# Nanobody variants against a CdiI immunity protein domain-containing protein

The target was a CdiI immunity protein domain-containing protein from Pseudomonadota.

Target sequence: MDLIFTKDFFQSGSNRFGVLFHESSGYENFGWLADFLMDDGGVGVKHLLEMSETLLKEILEEVPNGSEVEQYREHFGVIVGKEMTKIDSLLTDEIVVVMPTEIVIKKLKECIEFIKNNYADEL

Starting nanobody (VHH) sequence, numbered sequentially: DVQLVESGGGLVQPGGSLRLSCAASGFTLNIRIMGWFRQAPGKEREFIGAIFVYGGGPAYAVSEKGRFTISRDNSKNTLYLQMNSLRPEDTAVYYCAAAKYYRPDFDDADNYNYWGQGTLVTVSS

Folding the sequences together gives this model.
Amino acid sequence: MDLIFTKDFFQSGSNRFGVLFHESSGYENFGWLADFLMDDGGVGVKHLLEMSETLLKEILEEVPNGSEVEQYREHFGVIVGKEMTKIDSLLTDEIVVVMPTEIVIKKLKECIEFIKNNYADEL
Amino acid sequence: DVQLVESGGGLVQPGGSLRLSCAASGFTLNIRIMGWFRQAPGKEREFIGAIFVYGGGPAYAVSEKGRFTISRDNSKNTLYLQMNSLRPEDTAVYYCAAAKYYRPDFDDADNYNYWGQGTLVTVSS
């Protein structure tokens, strides 16, 4: 199972940043990660990149030392620990998934790189 | 486990406006995309546009730019379709649809998991 980043989310010529699943299995767990990664609060891709880079920097600087790092967006938040990351729904005030931090870091890096490579003129 | 109920359809004169609503209920937390489709008599179901529940603004079918606006009220789990400058060819049953999965081609009705029963819009003199 893998998440794929795209700007052609709708075939009718959408220029929307989005996340697609490569396979159908595992949607429920990776769905929540996709929801967080896409959560720009309606502001736009420049803001999304800023939040994503800030989070990655804090994760790499603080999590190896045993600190947890948190970020809350419009609808979702994350609590990043050394081994596991929790994704929080701010709509229900519940943890919706717990998943390996290494997966979250990998996908966050991929998201940042995709935005930089595909939305440079909007940054 | 998800129910969609459209409302706001009816008879309207050409050039008029109408606002359709779609109330979502049940377990809606994992609904990620909501969209509007329509089906005129004797025609295939046609994509109008869709919105990301947890993301930015809507995307529309290329043919429907400018007259229709899709919006969503997060506090009420309600999707709206504002239709302006209505024409007789807009006469159709309008359907609300919801998708659980981020998949390509969300202008394809087959990607939507839940459907309302539809609301009839008639544009006539």

Every structure and binding outcome described here was predicted by computation, and none was measured.

## Across the three CDR loops

With L29->Y engineered into CDR1, the binder was predicted to be a looser partner for the target. The swap replaced a branched aliphatic side chain with a larger phenolic ring. Neither this variant nor the starting design could be placed reliably on the target, so no contact could explain the decline.

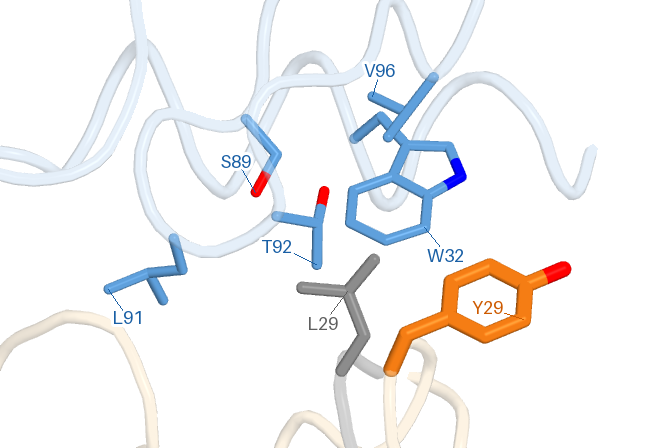
L29->Y with target W32, S89, L91, T92 and V96; in the close-ups, the old side chain is gray, the new one orange and target residues blue. These views use one predicted model apiece and draw its polar contacts as dashes; the text goes by what most predictions agree on, which may be fewer bonds.

In silico, the affinity of the N30->Y/A59->Y/Y102->I variant declined relative to the parent sequence, which was still the starting design. CDR1 and CDR2 each gained an aromatic ring, while CDR3 lost one. The binding mode remained uncertain, and the effects of the three swaps could not be separated.

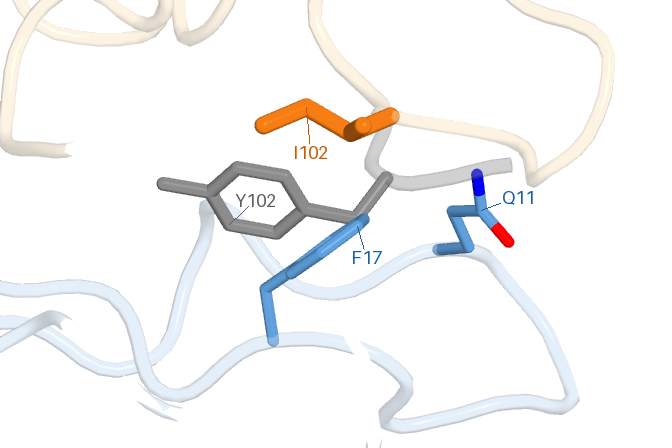
Y102->I with target Q11 and F17, the parent binder superimposed on the variant's pose.

The next variant, L29->F/D105->L/D107->T, was predicted to hurt binding. It enlarged a hydrophobic side chain in CDR1 and removed two negative charges from CDR3. The added nonpolar surface did not yield a well-defined complex.

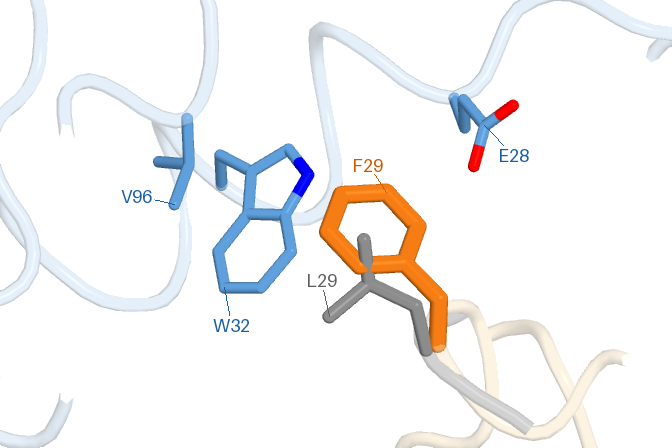
L29->F with target E28, W32 and V96, the parent binder superimposed on the variant's pose.

Introduced into CDR1, L29->Y/R32->E was a setback for predicted binding. It combined the tyrosine already tried with a charge reversal at binder position 32. The modelled arrangement was too uncertain to show what either side chain touched.

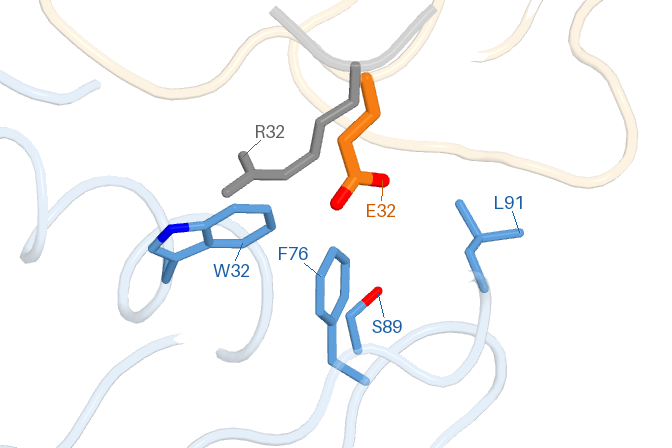
R32->E with target W32, F76, S89 and L91, the parent binder overlaid on the variant's pose.

Carrying N30->W/R32->N/R103->W, the binder was expected to hold the target more loosely. CDR1 and CDR3 each lost an arginine and gained a tryptophan. Indole rings can bury considerable surface when a suitable pocket is available, but no dependable binding geometry emerged.

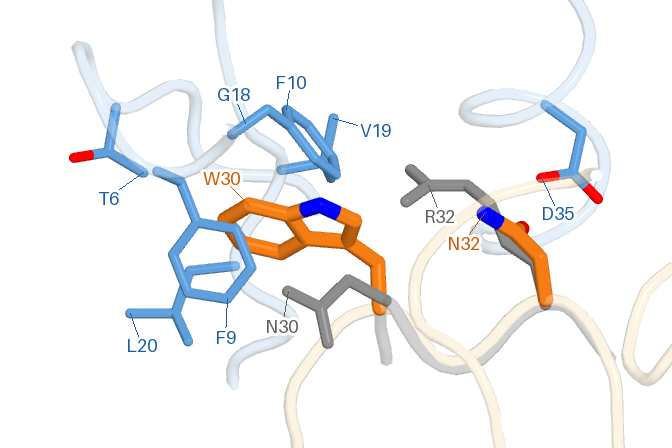
N30->W and R32->N with target F9, F10, V19, L20 and D35, the parent binder overlaid on the variant's pose.

## CDR3 positions 106 and 107

The computed affinity of the D107->F variant fell below that of the parent sequence. Exchanging a small acidic side chain for a hydrophobic ring left the binder's orientation unresolved, so the cause was unclear. None of the swaps up to this point was retained.

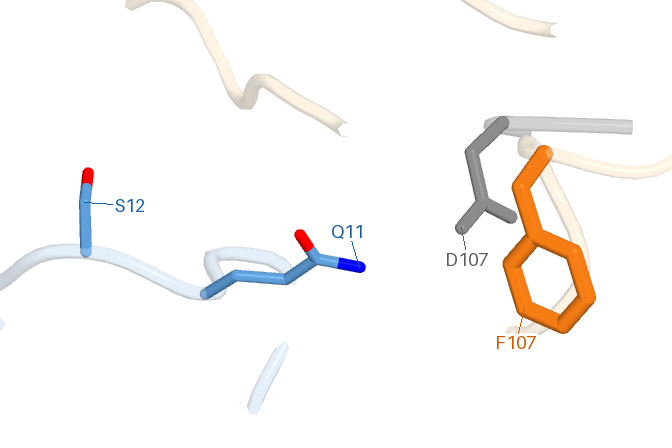
D107->F with target Q11 and S12.

As for F106->D/D107->N, this pair was predicted to help binding. The binder now adopted an interpretable pose, with D106 resting against F10 in a target loop and N107 only grazing the same ring. In effect, the pair removed an aromatic side chain and moved a negative charge back by one position. Aspartate is not a natural partner for phenylalanine, so the benefit may have come from an altered CDR3 conformation, although neither swap was tested alone. This variant became the parent sequence.

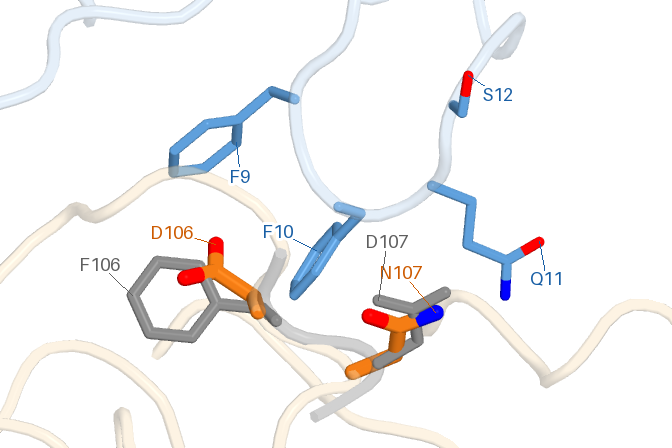
F106->D/D107->N with target F9, F10, Q11 and S12.

In that background, D106->P was a roughly neutral change for modelled binding. Proline lay against target F10 as aspartate had, suggesting that this contact did not require a negative charge. The parent sequence kept D106.

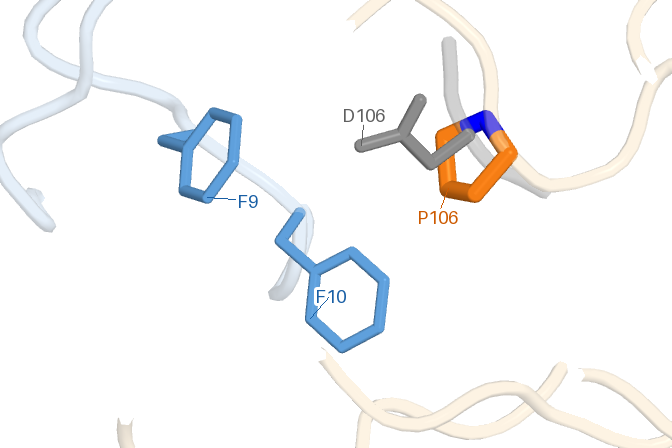
D106->P with target F9 and F10.

## The loops facing target F10, F21 and D35

With Y101->N/N113->Y built into CDR3, the nanobody was predicted to be a weaker partner. In the parent sequence, Y101 packed against the target loop residues F21, H22 and E23 and hydrogen-bonded to E23, whereas binder N113 made no persistent contact. The variant no longer had a reliable pose. Either the loss of the ring at 101 or the added bulk at 113 could have been responsible, and the pair was discarded.

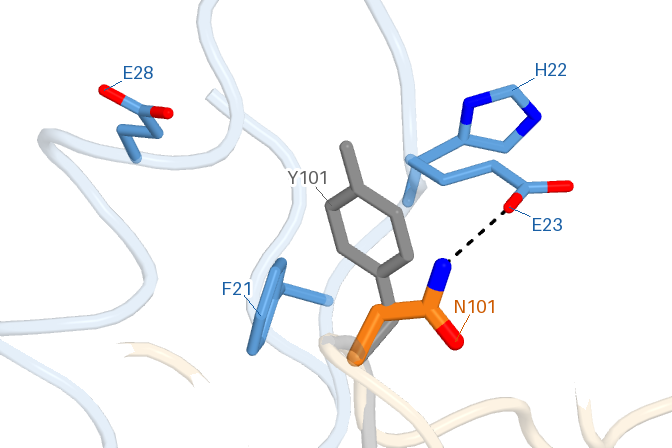
Y101->N with target F21, H22, E23 and E28.

In silico, the affinity of R32->Y/A50->M/N113->H dropped far below that of the parent sequence. Binder R32 had contacted target F21 and G31 and formed a salt bridge with D35 on a target helix, while A50 in CDR2 had touched target F10. The variant could not be positioned with confidence. Tyrosine cannot reproduce the salt bridge, and methionine may have crowded F10, but a contribution from the swap at 113 could not be excluded.

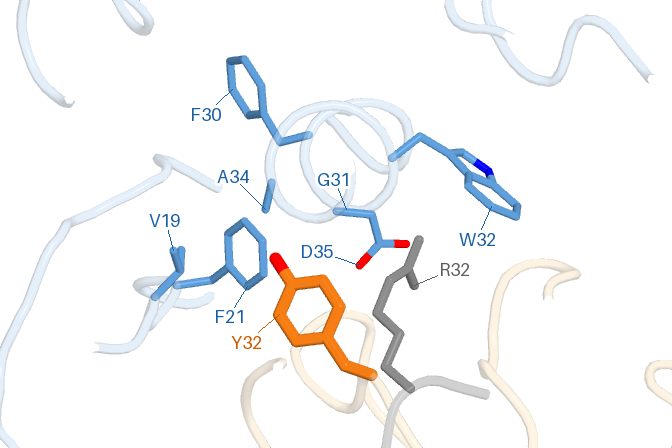
R32->Y with target F21, G31, W32, A34 and D35.

The combination F52->L/Y101->N/D106->L was predicted to strengthen binding. In CDR2, L52 preserved the packing of F52 against target F9 and F10 but no longer reached target R16. In CDR3, N101 retained only the contact with target F21, giving up those with H22 and E23, including the hydrogen bond. Binder L106 stayed against target F10, while binder A50 lost touch with that ring.

Leucines plausibly suited the target's two phenylalanines, particularly where one replaced a carboxylate, but no individual swap could be credited. The result did show that N101 was tolerated in this combination. All three swaps entered the parent sequence.

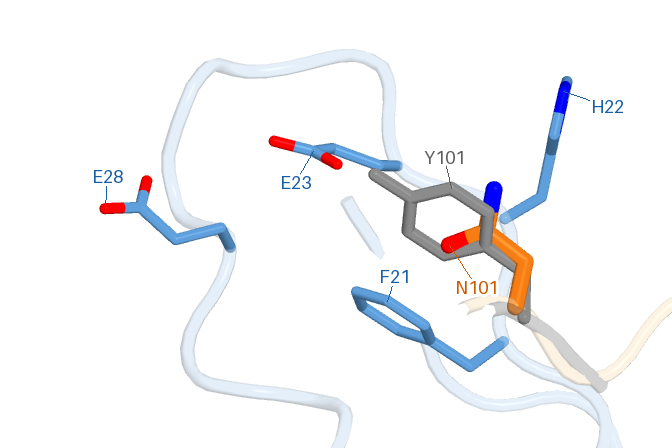
Y101->N, from the triple swap, with target F21, H22, E23 and E28.

## Along the target helix bearing W32 and D35

Introduced into CDR1, N30->F was a large setback for predicted binding. Both asparagine and phenylalanine lay against target W32, so the contacts did not explain the loss. Pairing two aromatic rings might appear favorable, but this position may have lacked the room, or the loop may have depended on asparagine for its shape.

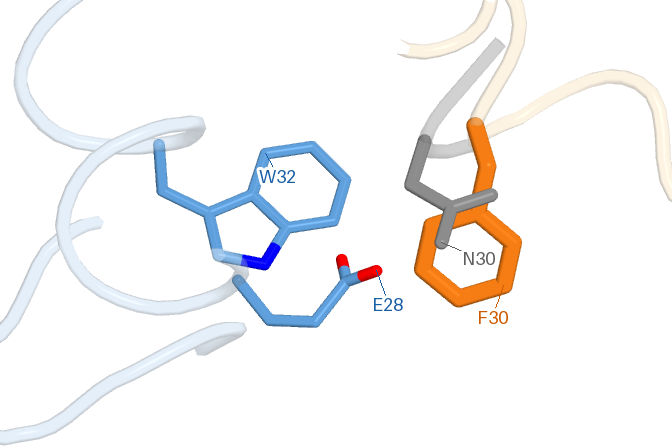
N30->F with target E28 and W32.

With R32->P/Y102->W, the binder was modelled as a far looser partner and lost its defined placement on the target. Binder R32 had packed against target G31 and D35 and formed the salt bridge with the latter. Y102 in CDR3 had nestled among target F9, L20, F21, A34, D35 and M38, hydrogen-bonding to D35 and pairing its backbone with that of F21.

The variant thus altered two partners of target D35 at once. Proline removed the positive charge and constrained the backbone, while tryptophan was bulkier than tyrosine and lacked its hydroxyl. Disruption of this polar network was a likely cause, though the share of each swap was unknown.

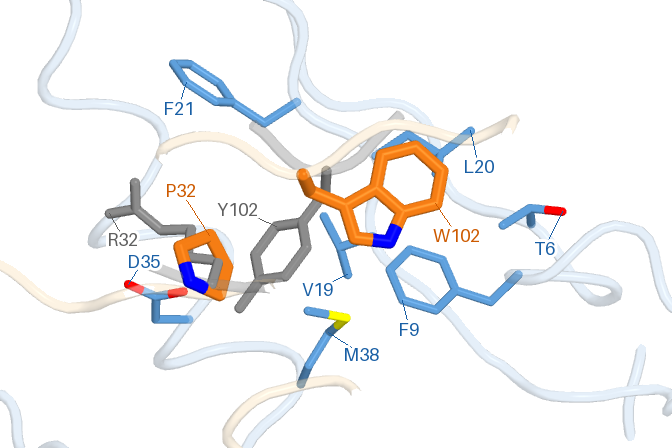
Y102->W and R32->P with target F9, L20, F21, D35 and M38, the variant superimposed on the parent's pose.

The computed affinity of the Y54->A variant declined sharply relative to the parent sequence. This CDR2 tyrosine had reached from D35 on the target helix to target H75 and F76, a span that a methyl group cannot cover. No trustworthy pose remained after this single swap, suggesting that the large side chain helped to anchor the binder.

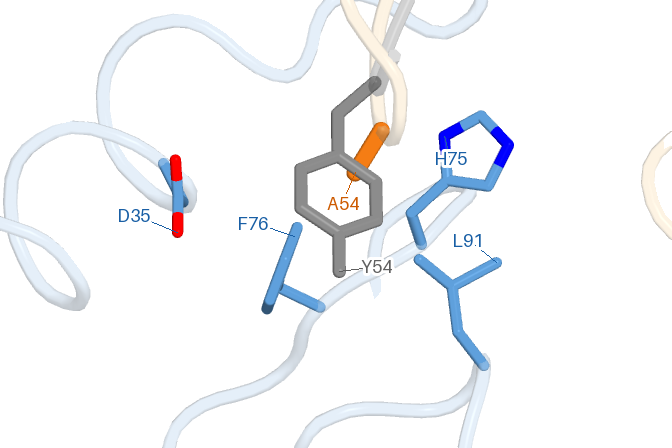
Y54->A with target D35, H75, F76 and L91.

## Beside the target loops bearing F10 and H22

Elsewhere in CDR2, A59->Y was predicted to hurt binding severely. Alanine had touched target F10, and tyrosine kept that contact while adding packing and a hydrogen bond with target R16. However, binder Y54 lost its contact with target H75, and binder R103 its packing against target H22. The larger side chain may have shifted the binder at a cost that outweighed the new bond.

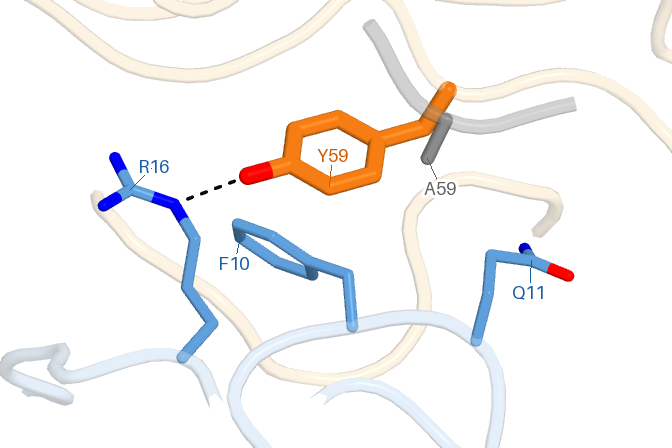
A59->Y with target F10, Q11 and R16.

Introduced into CDR3, R103->L was an improvement for predicted binding. Arginine had both packed against and hydrogen-bonded to target H22, whereas leucine kept only the packing. Binder I33 gained a contact with target F10, while binder L29 and Y54 lost theirs with target T92 and D35, respectively. A compact nonpolar side chain may have covered the histidine without the cost of restraining and desolvating an arginine. The earlier tryptophan at this position, tested alongside other swaps, offered no clean comparison. L103 was carried forward.

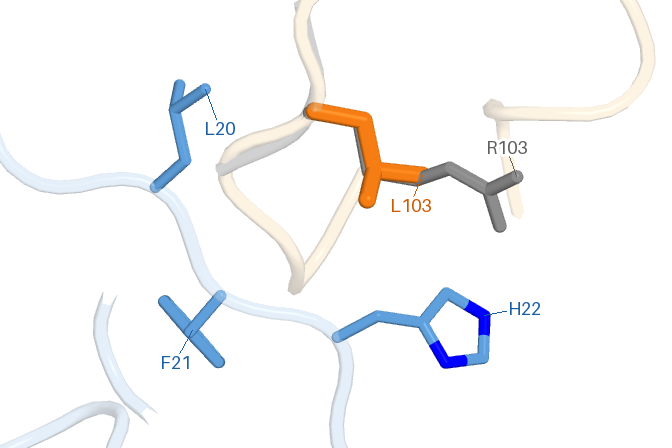
R103->L with target L20, F21 and H22.

When A59->Y was engineered into the parent sequence containing L103, the binder was predicted to be a looser partner. Tyrosine again kept target F10 and hydrogen-bonded to target R16, but it gave up the contact that alanine now made with target Q11. Binder Y54 regained its contact with target D35. The penalty was smaller than before, but its recurrence suggested that a small residue fitted better beside F10.

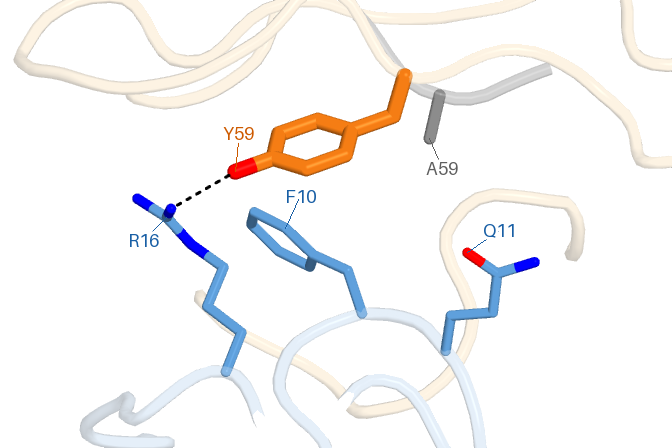
A59->Y in the L103 background, with target F10, Q11 and R16.

## The interface as a whole

The best design carried F52->L/Y101->N/R103->L/F106->L/D107->N. Its predicted binding ranked far above that of the starting design, and its interface was modelled with moderate confidence.

Final sequence: DVQLVESGGGLVQPGGSLRLSCAASGFTLNIRIMGWFRQAPGKEREFIGAILVYGGGPAYAVSEKGRFTISRDNSKNTLYLQMNSLRPEDTAVYYCAAAKNYLPDLNDADNYNYWGQGTLVTVSS

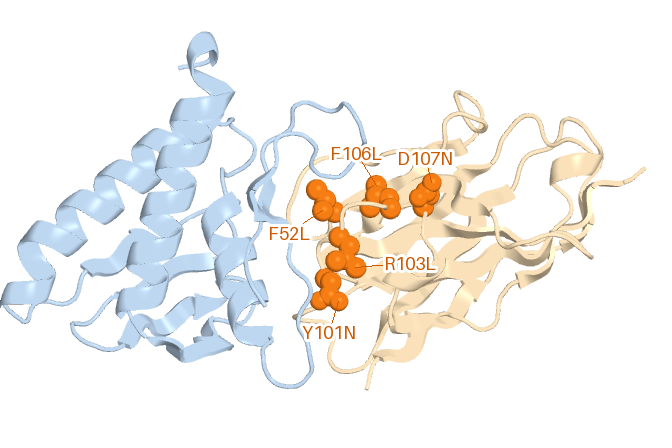
The final complex, with the target in pale blue, the binder in pale orange and side chains that differ from the start as orange spheres.

The predictions favored a binder that met target D35 with complementary polar groups and covered the surrounding rings with closely fitting side chains. Binder R32 supplied a salt bridge to D35 and a hydrogen bond to the backbone of target G31. Binder Y102 hydrogen-bonded to D35 and the target F21 backbone while packing among target F9, L20, F21 and M38. Neither position was varied alone, but every variant that changed either ranked lower. Against target H75 and F76, the large ring of binder Y54 was strongly preferred to alanine.

Around target F10, the favored side chains were small or aliphatic: binder I33, A50 (back in contact in the final model), L52, A59 and L106. Binder L103 and N101 flanked target H22, with N101 also hydrogen-bonding to the target E23 backbone, and binder P104 rested on target L20. Binder L29 and N30 covered target W32.

The predictions argued against removing the partners of target D35, truncating binder Y54, or placing aromatic bulk at binder positions 29, 30, 59 and 107. At position 59, that held even when the larger residue added a hydrogen bond.